# Reading an antibody interface through its mutants

The target is the exodeoxyribonuclease 7 small subunit from Chloroflexota.

Target sequence: MTQTNERSPGEEYETLYSRLQQIVEQLETGDLPLALALALYEEGVATAEACQRLLDHAALRVRTLMDGGDQSLAMTETDE

Starting antibody Fv, numbered sequentially along each chain: VH: EVQLVQSGAEVKKPGSSVKVSCKASGGTPGLYLYSWVRQAPGQGLEWMGGIITLTGTINYAQKFQGRVTITADESTSTAYMELSSLRSEDTAVYYCARLDLVKLGSPSWGQGTLVTVSS VL: NFMLTQPHSVSESPGKTVTISCTRSSGKIGRQSLYWYQQRPGSAPTTVIYRFDKRPSGVPDRFSGSIDSSSNSASLTISGLKTEDEADYYCQSSDDIDIALVFGGGTKLTVL

This is the structural model for those sequences.
């Protein structure tokens, strides 16, 4: 109840990427029983998929801005 | 470090069941191994079983197979151990321990729960 | 399946160094993580060494862990012994397949 998601997309990506790096490091160390290594591997796949979804969303926004150039030009003008 | 807070001591009659809780105070959802370990008076530590959160993978020590049930409720960050068909030799302090499988830091231990089985 | 064997007790004077051994009966000692726990009388265990030789935050550096492949054992070394170090010490590892923990029998450290 007291928790809301306040993280920006960039912060969420960095959190997930850091988590993925930790998972890879633990798997490479090789001091885990097979059951634990499998659980960690599955979490790594899920984390990598989450990273990919955020990257795909960012790529779509970049393509939209580039393809919509005329509308973007009107909006990029600032008087500051 | 997360703090593991276990439920209070219990006095039970032979043949009954006990359910001990282990709450990770300030805990968040994640990939954890909860283990249950007991210690009879004057004895060493004895592993009873464990559960991996998120995947739900469970393993029980053969000695307790059929009598122990371990569960976890991730919405409340709480693990449970239920031991049935209690006998006097089940008198022990029951501990939970938690390992964060992603960080693989130091395991945390609960304070222990004394279960006394007597007629 | 394997066992971890520890001495039943060790003792040493304040300021000295003690080493507690933990010998693995089968399989190589360094393949699965090994932990050391301290348990003071009437208290829950606490972790003093994780993953062979790492210290949790707050554990003084006079606690150290090591492994020795030739004797297939791990060691907990406590230098500069203090009376507060008087406790039971357990090593713990796991098999190579399941989430099953194996504890040593425990070692009572007396500081005289």
């Amino acid at each position: 109840m007291t928790q809301t998601n306040e993280r920006s997309p960039g912060e969420e990506y960095e959190t997930l990427y850091s988590r993925l790096q930790q998972i890879v490091e633990q798997l490479e160390t090789g001091d885990l029983p097979l059951a634990l290594a499998l659980a960690l591997y599955e979490e790594g796949v899920a984390t990598a998929e989450a990273c990919q979804r955020l990257l795909d969303h960012a790529a779509l926004r970049v393509r939209t801005l580039m393809d919509g150039g005329d509308q973007s030009l009107a909006m990029t003008e600032t008087d500051e | 470090e997360v703090q593991l807070v276990q439920s209070g001591a219990e006095v039970k009659k032979p043949g009954s069941s006990v359910k001990v809780s282990c709450k990770a105070s300030g805990g968040t959802p994640g990939l954890y191994l909860y283990s249950w370990v007991r210690q009879a008076p004057g004895q060493g530590l004895e592993w009873m079983g464990g559960i991996i959160t998120l995947t739900g993978t469970i393993n029980y020590a053969q000695k307790f197979q059929g009598r122990v049930t371990i569960t976890a409720d991730e919405s409340t960050s709480t693990a449970y151990m239920e031991l049935s068909s209690l006998r006097s030799e089940d008198t022990a302090v029951y501990y939970c321990a938690r390992l964060d499988l992603v960080k693989l830091g130091s395991p945390s231990w609960g304070q222990g729960t004394l279960v006394t089985v007597s007629s | 399946n394997f066992m971890l064997t520890q001495p039943h007790s060790v003792s040493e004077s304040p300021g000295k160094t003690v080493t507690i051994s933990c010998t693995r009966s089968s399989g190589k000692i360094g393949r699965q993580s090994l932990y050391w726990y301290q348990q003071r009388p009437g208290s829950a265990p606490t972790t003093v060494i994780y993953r062979f030789d790492k210290r949790p935050s707050g554990v003084p550096d006079r606690f150290s862990g090591s492994i020795d492949s030739s004797s297939n054992s791990a060691s907990l070394t406590i230098s500069g012994l203090k009376t507060e170090d008087e406790a039971d010490y357990y090593c713990q590892s796991s098999d190579d397949i399941d989430i099953a923990l194996v504890f040593g029998g425990g070692t009572k450290l007396t500081v005289l």

None of these antibodies has been made or tested, so every structure and binding effect is a computed prediction.

## 1. Light S94G and D98P

In CDR-L3, light S94 grazes target P33, and light D98 grazes target P33 and A35. What happens when S94G and D98P come together?

Prediction: The mutant ranks worse, and the starting design remains the parent sequence. No reliable pose emerges. Glycine loosens a backbone and proline restricts it, so either edit could disturb the loop's shape.

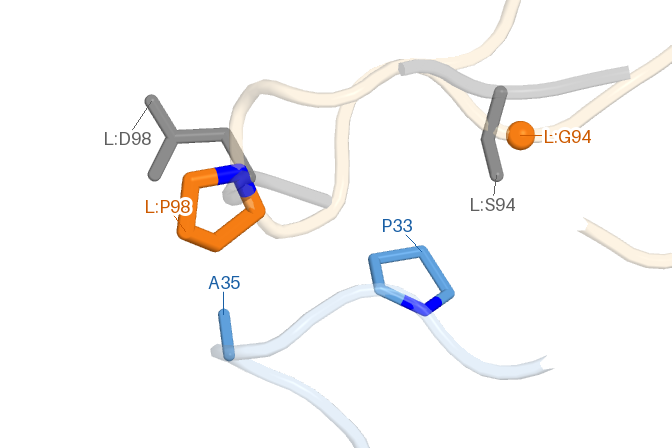
Light S94G and D98P, laid onto the parent's pose, with old side chains gray, new ones orange, and target P33 and A35 blue. Each close-up shows one of several predicted models, with close polar atoms joined by dashes; the text goes by what most predictions agree on, which may be fewer bonds.

## 2. Light R51Y

Light R51, in CDR-L2, hydrogen-bonds to target Q26 and forms a salt bridge with target D31. How does a tyrosine fare here?

Prediction: R51Y is expected to hurt and is dropped. The complex cannot be modelled with confidence, but a neutral tyrosine cannot replace the salt bridge, which is a likely cost.

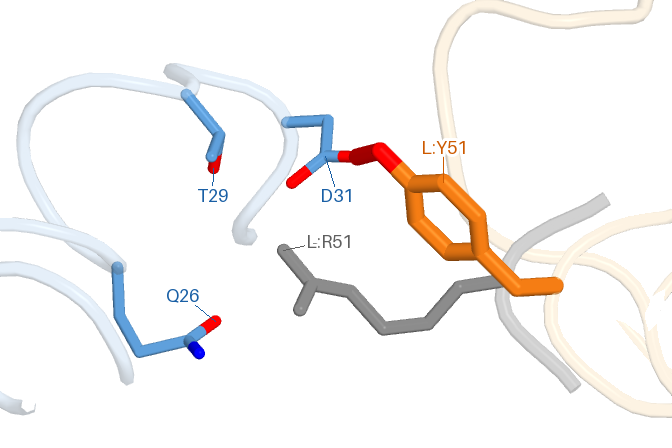
Light R51Y beside target Q26, T29 and D31.

## 3. Light S33N and R51D

Light S33, in CDR-L1, hydrogen-bonds to target D31 through both backbone and side chain, while light R51 engages target Q26 and D31. What do S33N and R51D do to this polar cluster?

Prediction: Predicted affinity is lower, so the parent sequence stays. The pose is uncertain. A negative charge facing target D31 plausibly causes repulsion, though the two edits cannot be separated.

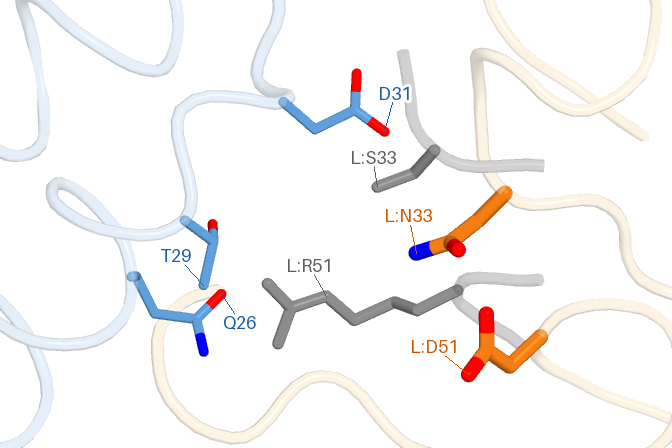
Light S33N and R51D with target Q26, T29 and D31.

## 4. Heavy L101I

Heavy L101, in CDR-H3, rests against target L36. Does it matter if L101I moves the side chain's branch closer to the backbone?

Prediction: The edit is predicted to be helpful, and this mutant becomes the parent sequence. Isoleucine keeps target L36 and also reaches target L40. With size unchanged, the gain probably comes from a shape that better fits this hydrophobic face of the helix.

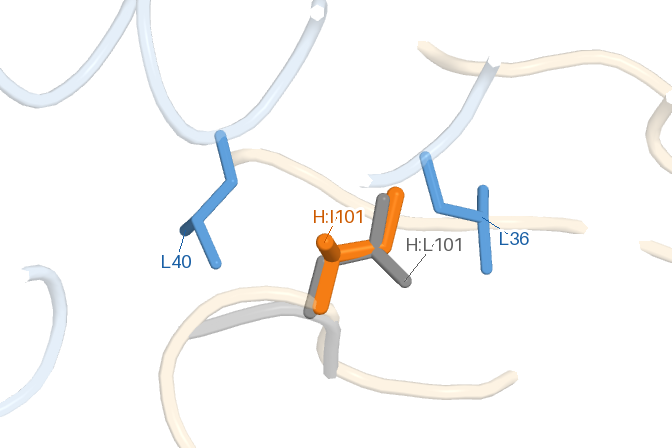
Heavy L101I with target L36 and L40.

## 5. Heavy L104F

Further along CDR-H3, heavy L104 lies against target Q26 and L32. What comes of introducing an aromatic ring with L104F?

Prediction: The ranking hardly moves, and leucine stays. Phenylalanine meets the same target residues, which suggests there is room for the ring but nothing new for it to reach.

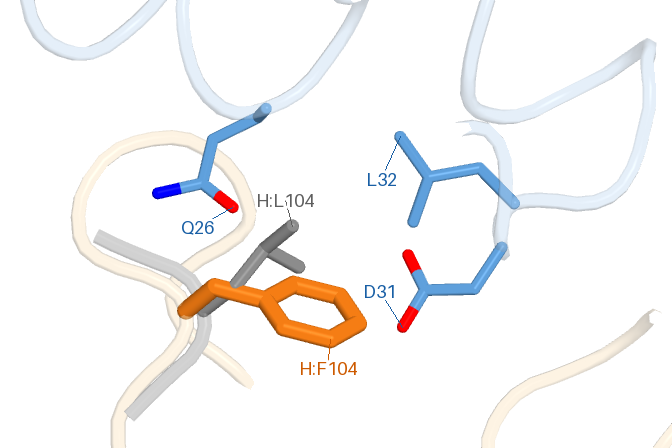
Heavy L104F near target Q26, D31 and L32.

## 6. Light D96N and I97T

In CDR-L3, light D96 and I97 make backbone-to-backbone hydrogen bonds with target L34 and A35, respectively. What follows when D96N and I97T change their side chains?

Prediction: The pair is predicted to be harmful and is set aside. There is no dependable pose to explain why. Side chains can help position a backbone for bonding, so one or both edits may unsettle the loop.

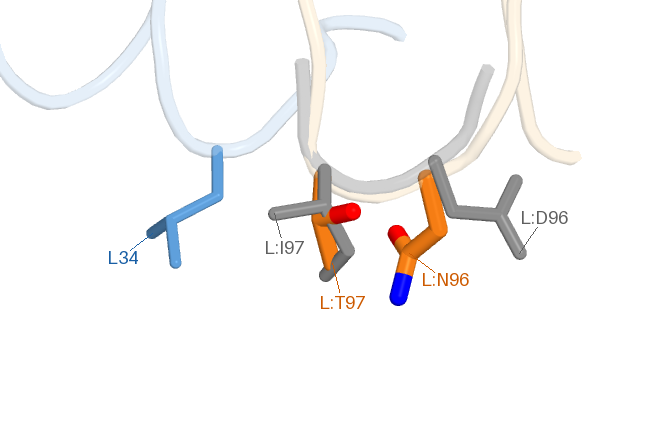
Light D96N and I97T beside target L34.

## 7. Heavy V102I

Heavy V102, in CDR-H3, contacts target R19 and I23, and its backbone hydrogen-bonds to target Q26. What is the effect of one more carbon, through V102I?

Prediction: The edit is predicted to be harmless, but with no clear gain it is not kept. Isoleucine retains target I23 and the Q26 bond while exchanging target R19 for Q22, apparently an even trade.

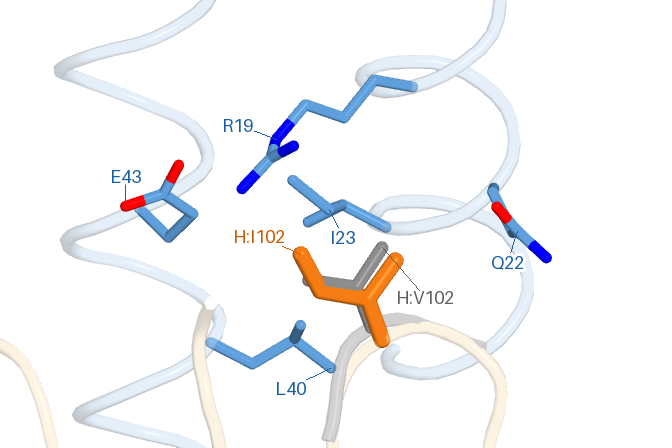
Heavy V102I among target R19, Q22, I23, L40 and E43.

## 8. Light R31Q and Q32M

In CDR-L1, light R31 only brushes target G30 and D31, and light Q32 skims target D31, L32 and P33. How does a mutant with R31Q and Q32M compare?

Prediction: It ranks about level with the parent sequence, which stays. Light Q31 remains at the fringe, while light M32 settles more closely against target D31, L32 and P33. Either that packing adds little or the two edits offset each other.

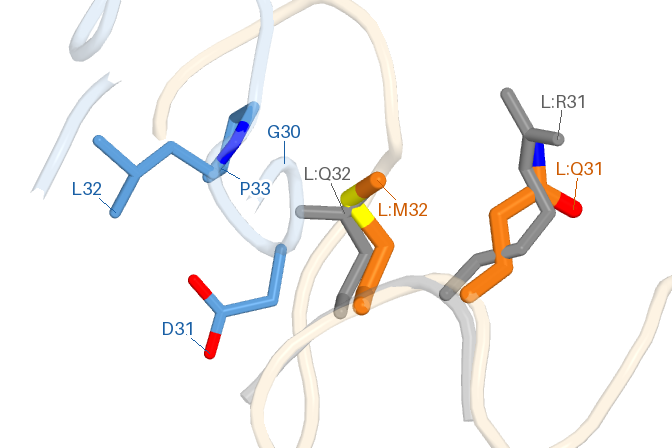
Light R31Q and Q32M along target G30, D31, L32 and P33.

## 9. Heavy V102L and light I99L

Heavy V102 touches target R19 and I23 and bonds to target Q26, while light I99, in CDR-L3, leans on target L36. What if both become leucine?

Prediction: This combination is expected to hurt and is not carried forward. Heavy L102 keeps target I23 and makes backbone hydrogen bonds to target Q22 and Q26, but loses target R19. Light L99 adds target A35. Elsewhere, heavy L31 loses target E43. The lost packing may outweigh the gains, but neither edit can be blamed alone.

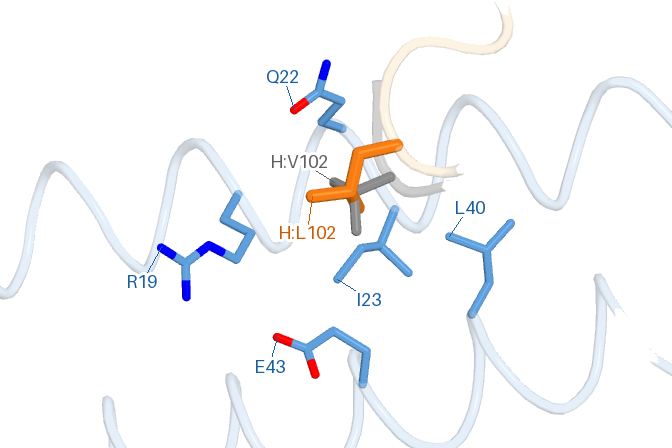
Heavy V102L with target R19, Q22, I23, L40 and E43.

## 10. Heavy L31T

Heavy L31, in CDR-H1, lies across target A39, L40 and E43. How does the smaller, polar side chain of L31T fare?

Prediction: The mutant ranks worse, so leucine remains. Threonine hydrogen-bonds to target E43 but gives up the leucine's packing. Other contacts appear, heavy I52 with target A35, heavy L54 with target E43 and heavy I101 with target A39, yet they seem not to repay the lost hydrophobic coverage.

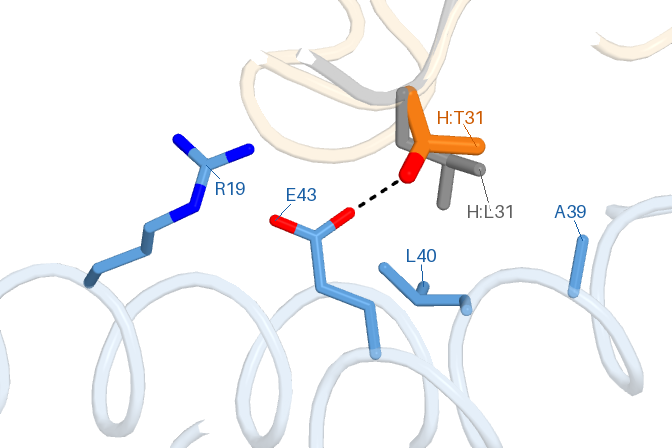
Heavy L31T facing target R19, A39, L40 and E43.

## 11. Heavy V102I and light I97Y

Heavy V102 meets target R19, I23 and Q26, and the backbone of light I97 bonds to that of target A35. What results from combining heavy V102I with light I97Y?

Prediction: Predicted affinity is about the same, and neither edit is adopted. Heavy I102 adds target Q22, while light Y97 adds packing and a backbone bond with target L34. Since V102I alone is neutral, the tyrosine appears to make little difference despite its added contacts.

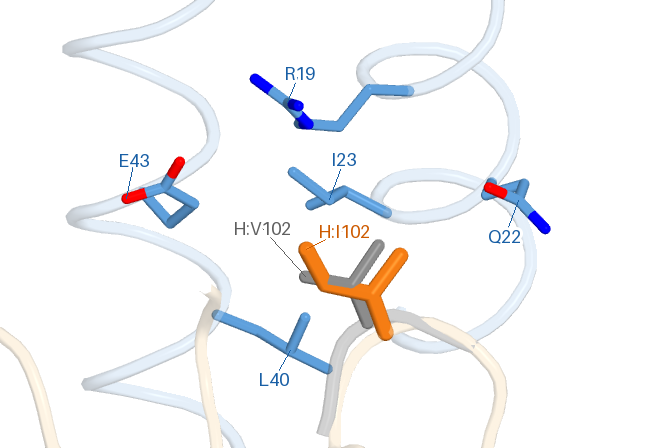
Heavy V102I beside target R19, Q22, I23, L40 and E43.

## 12. Heavy L54K

Heavy L54, in CDR-H2, makes only glancing contact with target E43. What does L54K do by placing a positive charge here?

Prediction: Predicted affinity is higher, and L54K joins the parent sequence. The lysine forms a salt bridge with target E43, although it also comes near the positive target R19. The attraction presumably outweighs the repulsion, putting a marginal position to use.

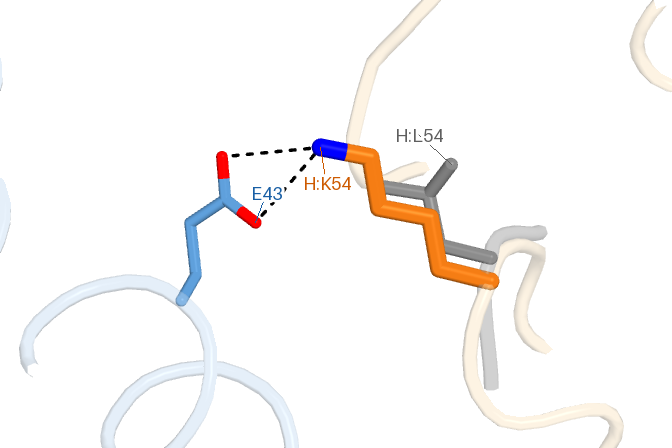
Heavy L54K next to target E43.

## 13. Heavy V102A

In the current parent sequence, heavy V102 sits against target R19, I23 and L40, with its backbone bonded to target Q26. What happens when V102A trims it to a methyl group?

Prediction: Trimming is predicted to be harmful, and valine stays. Alanine only grazes the target, and its backbone bond to Q26 is gone, though light R51 gains a hydrogen bond to target T29. Valine's bulk probably both fills space and holds the backbone in place.

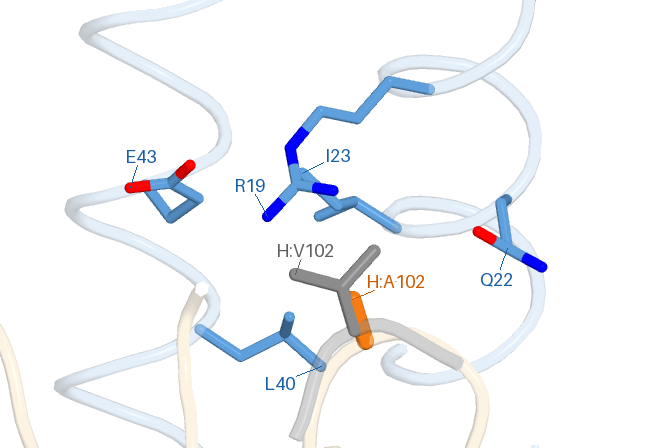
Heavy V102A among target R19, Q22, I23, L40 and E43.

## 14. Heavy V102I alongside heavy K54

Heavy V102 contacts target R19, I23, Q26 and L40, and heavy K54 now lies near that same R19. How does V102I behave in this setting?

Prediction: It again ranks about the same and is left out. Isoleucine adds target Q22 and E43, and heavy K54 is no longer close to target R19. These changes look favorable, so the contacts do not explain the level result.

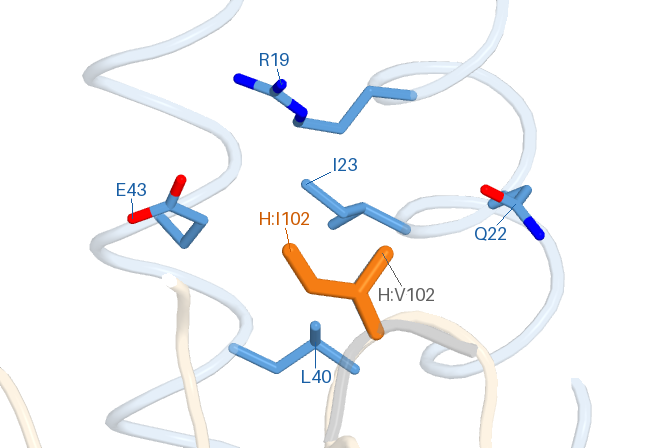
Heavy V102I facing target R19, Q22, I23, L40 and E43.

## 15. Light S33M and I99L

Light S33 hydrogen-bonds to target D31 through backbone and side chain, and light I99 touches target L36. Where do S33M and I99L together leave the design?

Prediction: The mutant ranks better, and both edits enter the parent sequence. Light M33 loses serine's side-chain bonds but keeps the backbone bond and lies against target D31 and L32. Light L99 covers target A35 as well as L36. Broader nonpolar contact is a plausible reason, but neither edit is tried alone, and I99L also appears in the lower-ranked mutant 9.

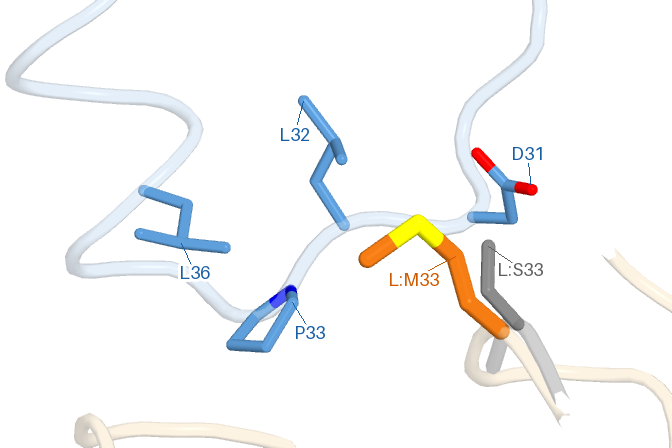
Light S33M with target D31, L32, P33 and L36.

## 16. Heavy L31I

Heavy L31 still spans target A39, L40 and E43. What about L31I, which preserves size and hydrophobicity but changes the branching?

Prediction: Predicted affinity is lower, and the edit is dropped. Isoleucine keeps target A39 and E43 but misses L40, while heavy I101 picks up target A39. Threonine and isoleucine both branch near the backbone and both lose target L40, which suggests that leucine's reach matters here.

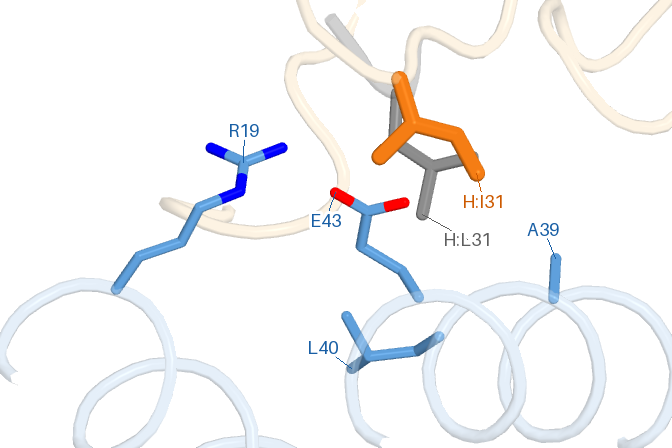
Heavy L31I with target R19, A39, L40 and E43.

## 17. Heavy V102W

Heavy V102 now nestles against target R19, Q22 and I23 and retains its backbone bond to target Q26. How does the site respond to the large ring system of V102W?

Prediction: This mutant ranks far worse, so the parent sequence stands. Tryptophan touches target R19 and I23 but loses Q22 and the Q26 bond. Heavy K54 is no longer near target R19, which evidently does not compensate. The ring is probably too bulky for the loop to sit as before.

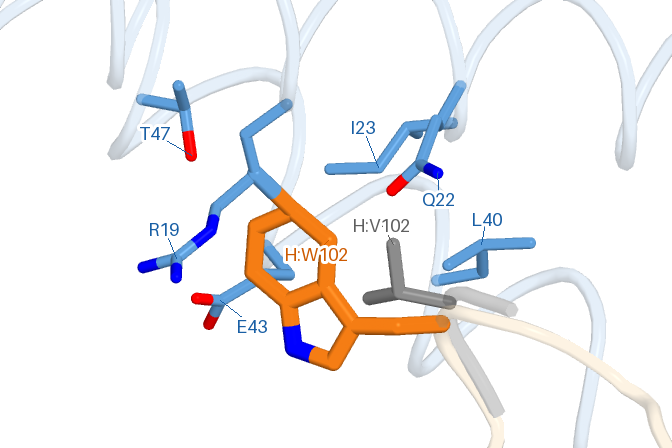
Heavy V102W among target R19, Q22, I23, L40, E43 and T47.

## 18. Heavy L104I

Heavy L104 rests on target Q26 and L32. Does shifting its branch point with L104I make a difference?

Prediction: The edit is expected to be neutral, and leucine is retained. Isoleucine keeps the same partners, as phenylalanine does, so this position seems to accept several hydrophobic shapes.

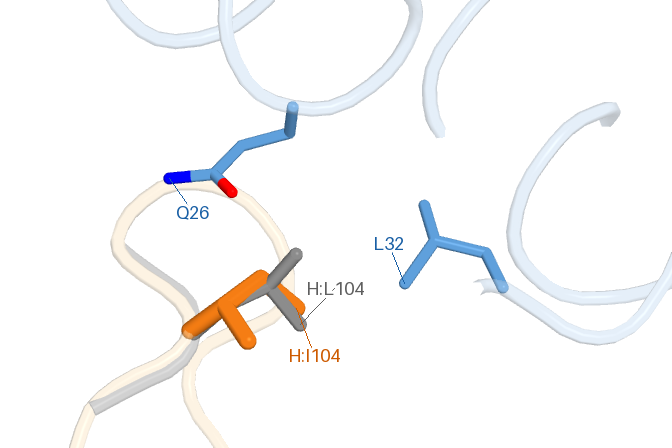
Heavy L104I beside target Q26 and L32.

## What this target wants from a binder

The best design overall carries heavy L54K and L101I with light S33M and I99L. It ranks far better than the start, and its predicted interface is moderately confident.

Final sequence: VH: EVQLVQSGAEVKKPGSSVKVSCKASGGTPGLYLYSWVRQAPGQGLEWMGGIITKTGTINYAQKFQGRVTITADESTSTAYMELSSLRSEDTAVYYCARLDIVKLGSPSWGQGTLVTVSS VL: NFMLTQPHSVSESPGKTVTISCTRSSGKIGRQMLYWYQQRPGSAPTTVIYRFDKRPSGVPDRFSGSIDSSSNSASLTISGLKTEDEADYYCQSSDDIDLALVFGGGTKLTVL

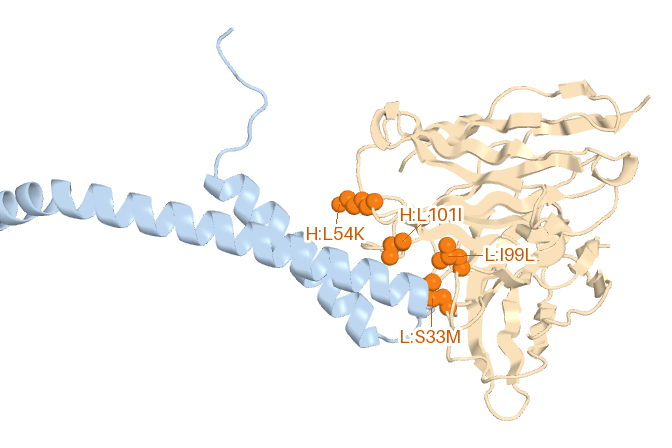
The whole final complex, with the target pale blue, the binder pale orange, and side chains that differ from the start as orange spheres.

The predictions favor closely fitted aliphatic side chains over the helical patch of target A35, L36, A39 and L40. Shape is specific to each position: leucine at heavy 31 and isoleucine at heavy 101 each reach target L40 where the other isomer does not. Heavy L33, heavy I52 and light L99 complete the cover around target L36.

Near target I23 and Q26, the predictions favor valine or isoleucine at heavy 102, with the backbones of heavy 102 and 103 bonded to Q26. Heavy 104 is more permissive, accepting leucine, isoleucine or phenylalanine.

The acidic target residues are best met by positive charges, light R51 for target D31 and heavy K54 for target E43. Methionine at light 33 and leucine at light 99 are favored as a pair, while the backbones of light 33, 96 and 97 bond to target D31, L34 and A35.

The predictions argue against alanine and especially tryptophan at heavy 102, threonine or isoleucine at heavy 31, and loss of the positive charge at light 51. They also disfavor the light-chain pairs S94G with D98P and D96N with I97T, which may reshape a loop that meets the target largely through its backbone.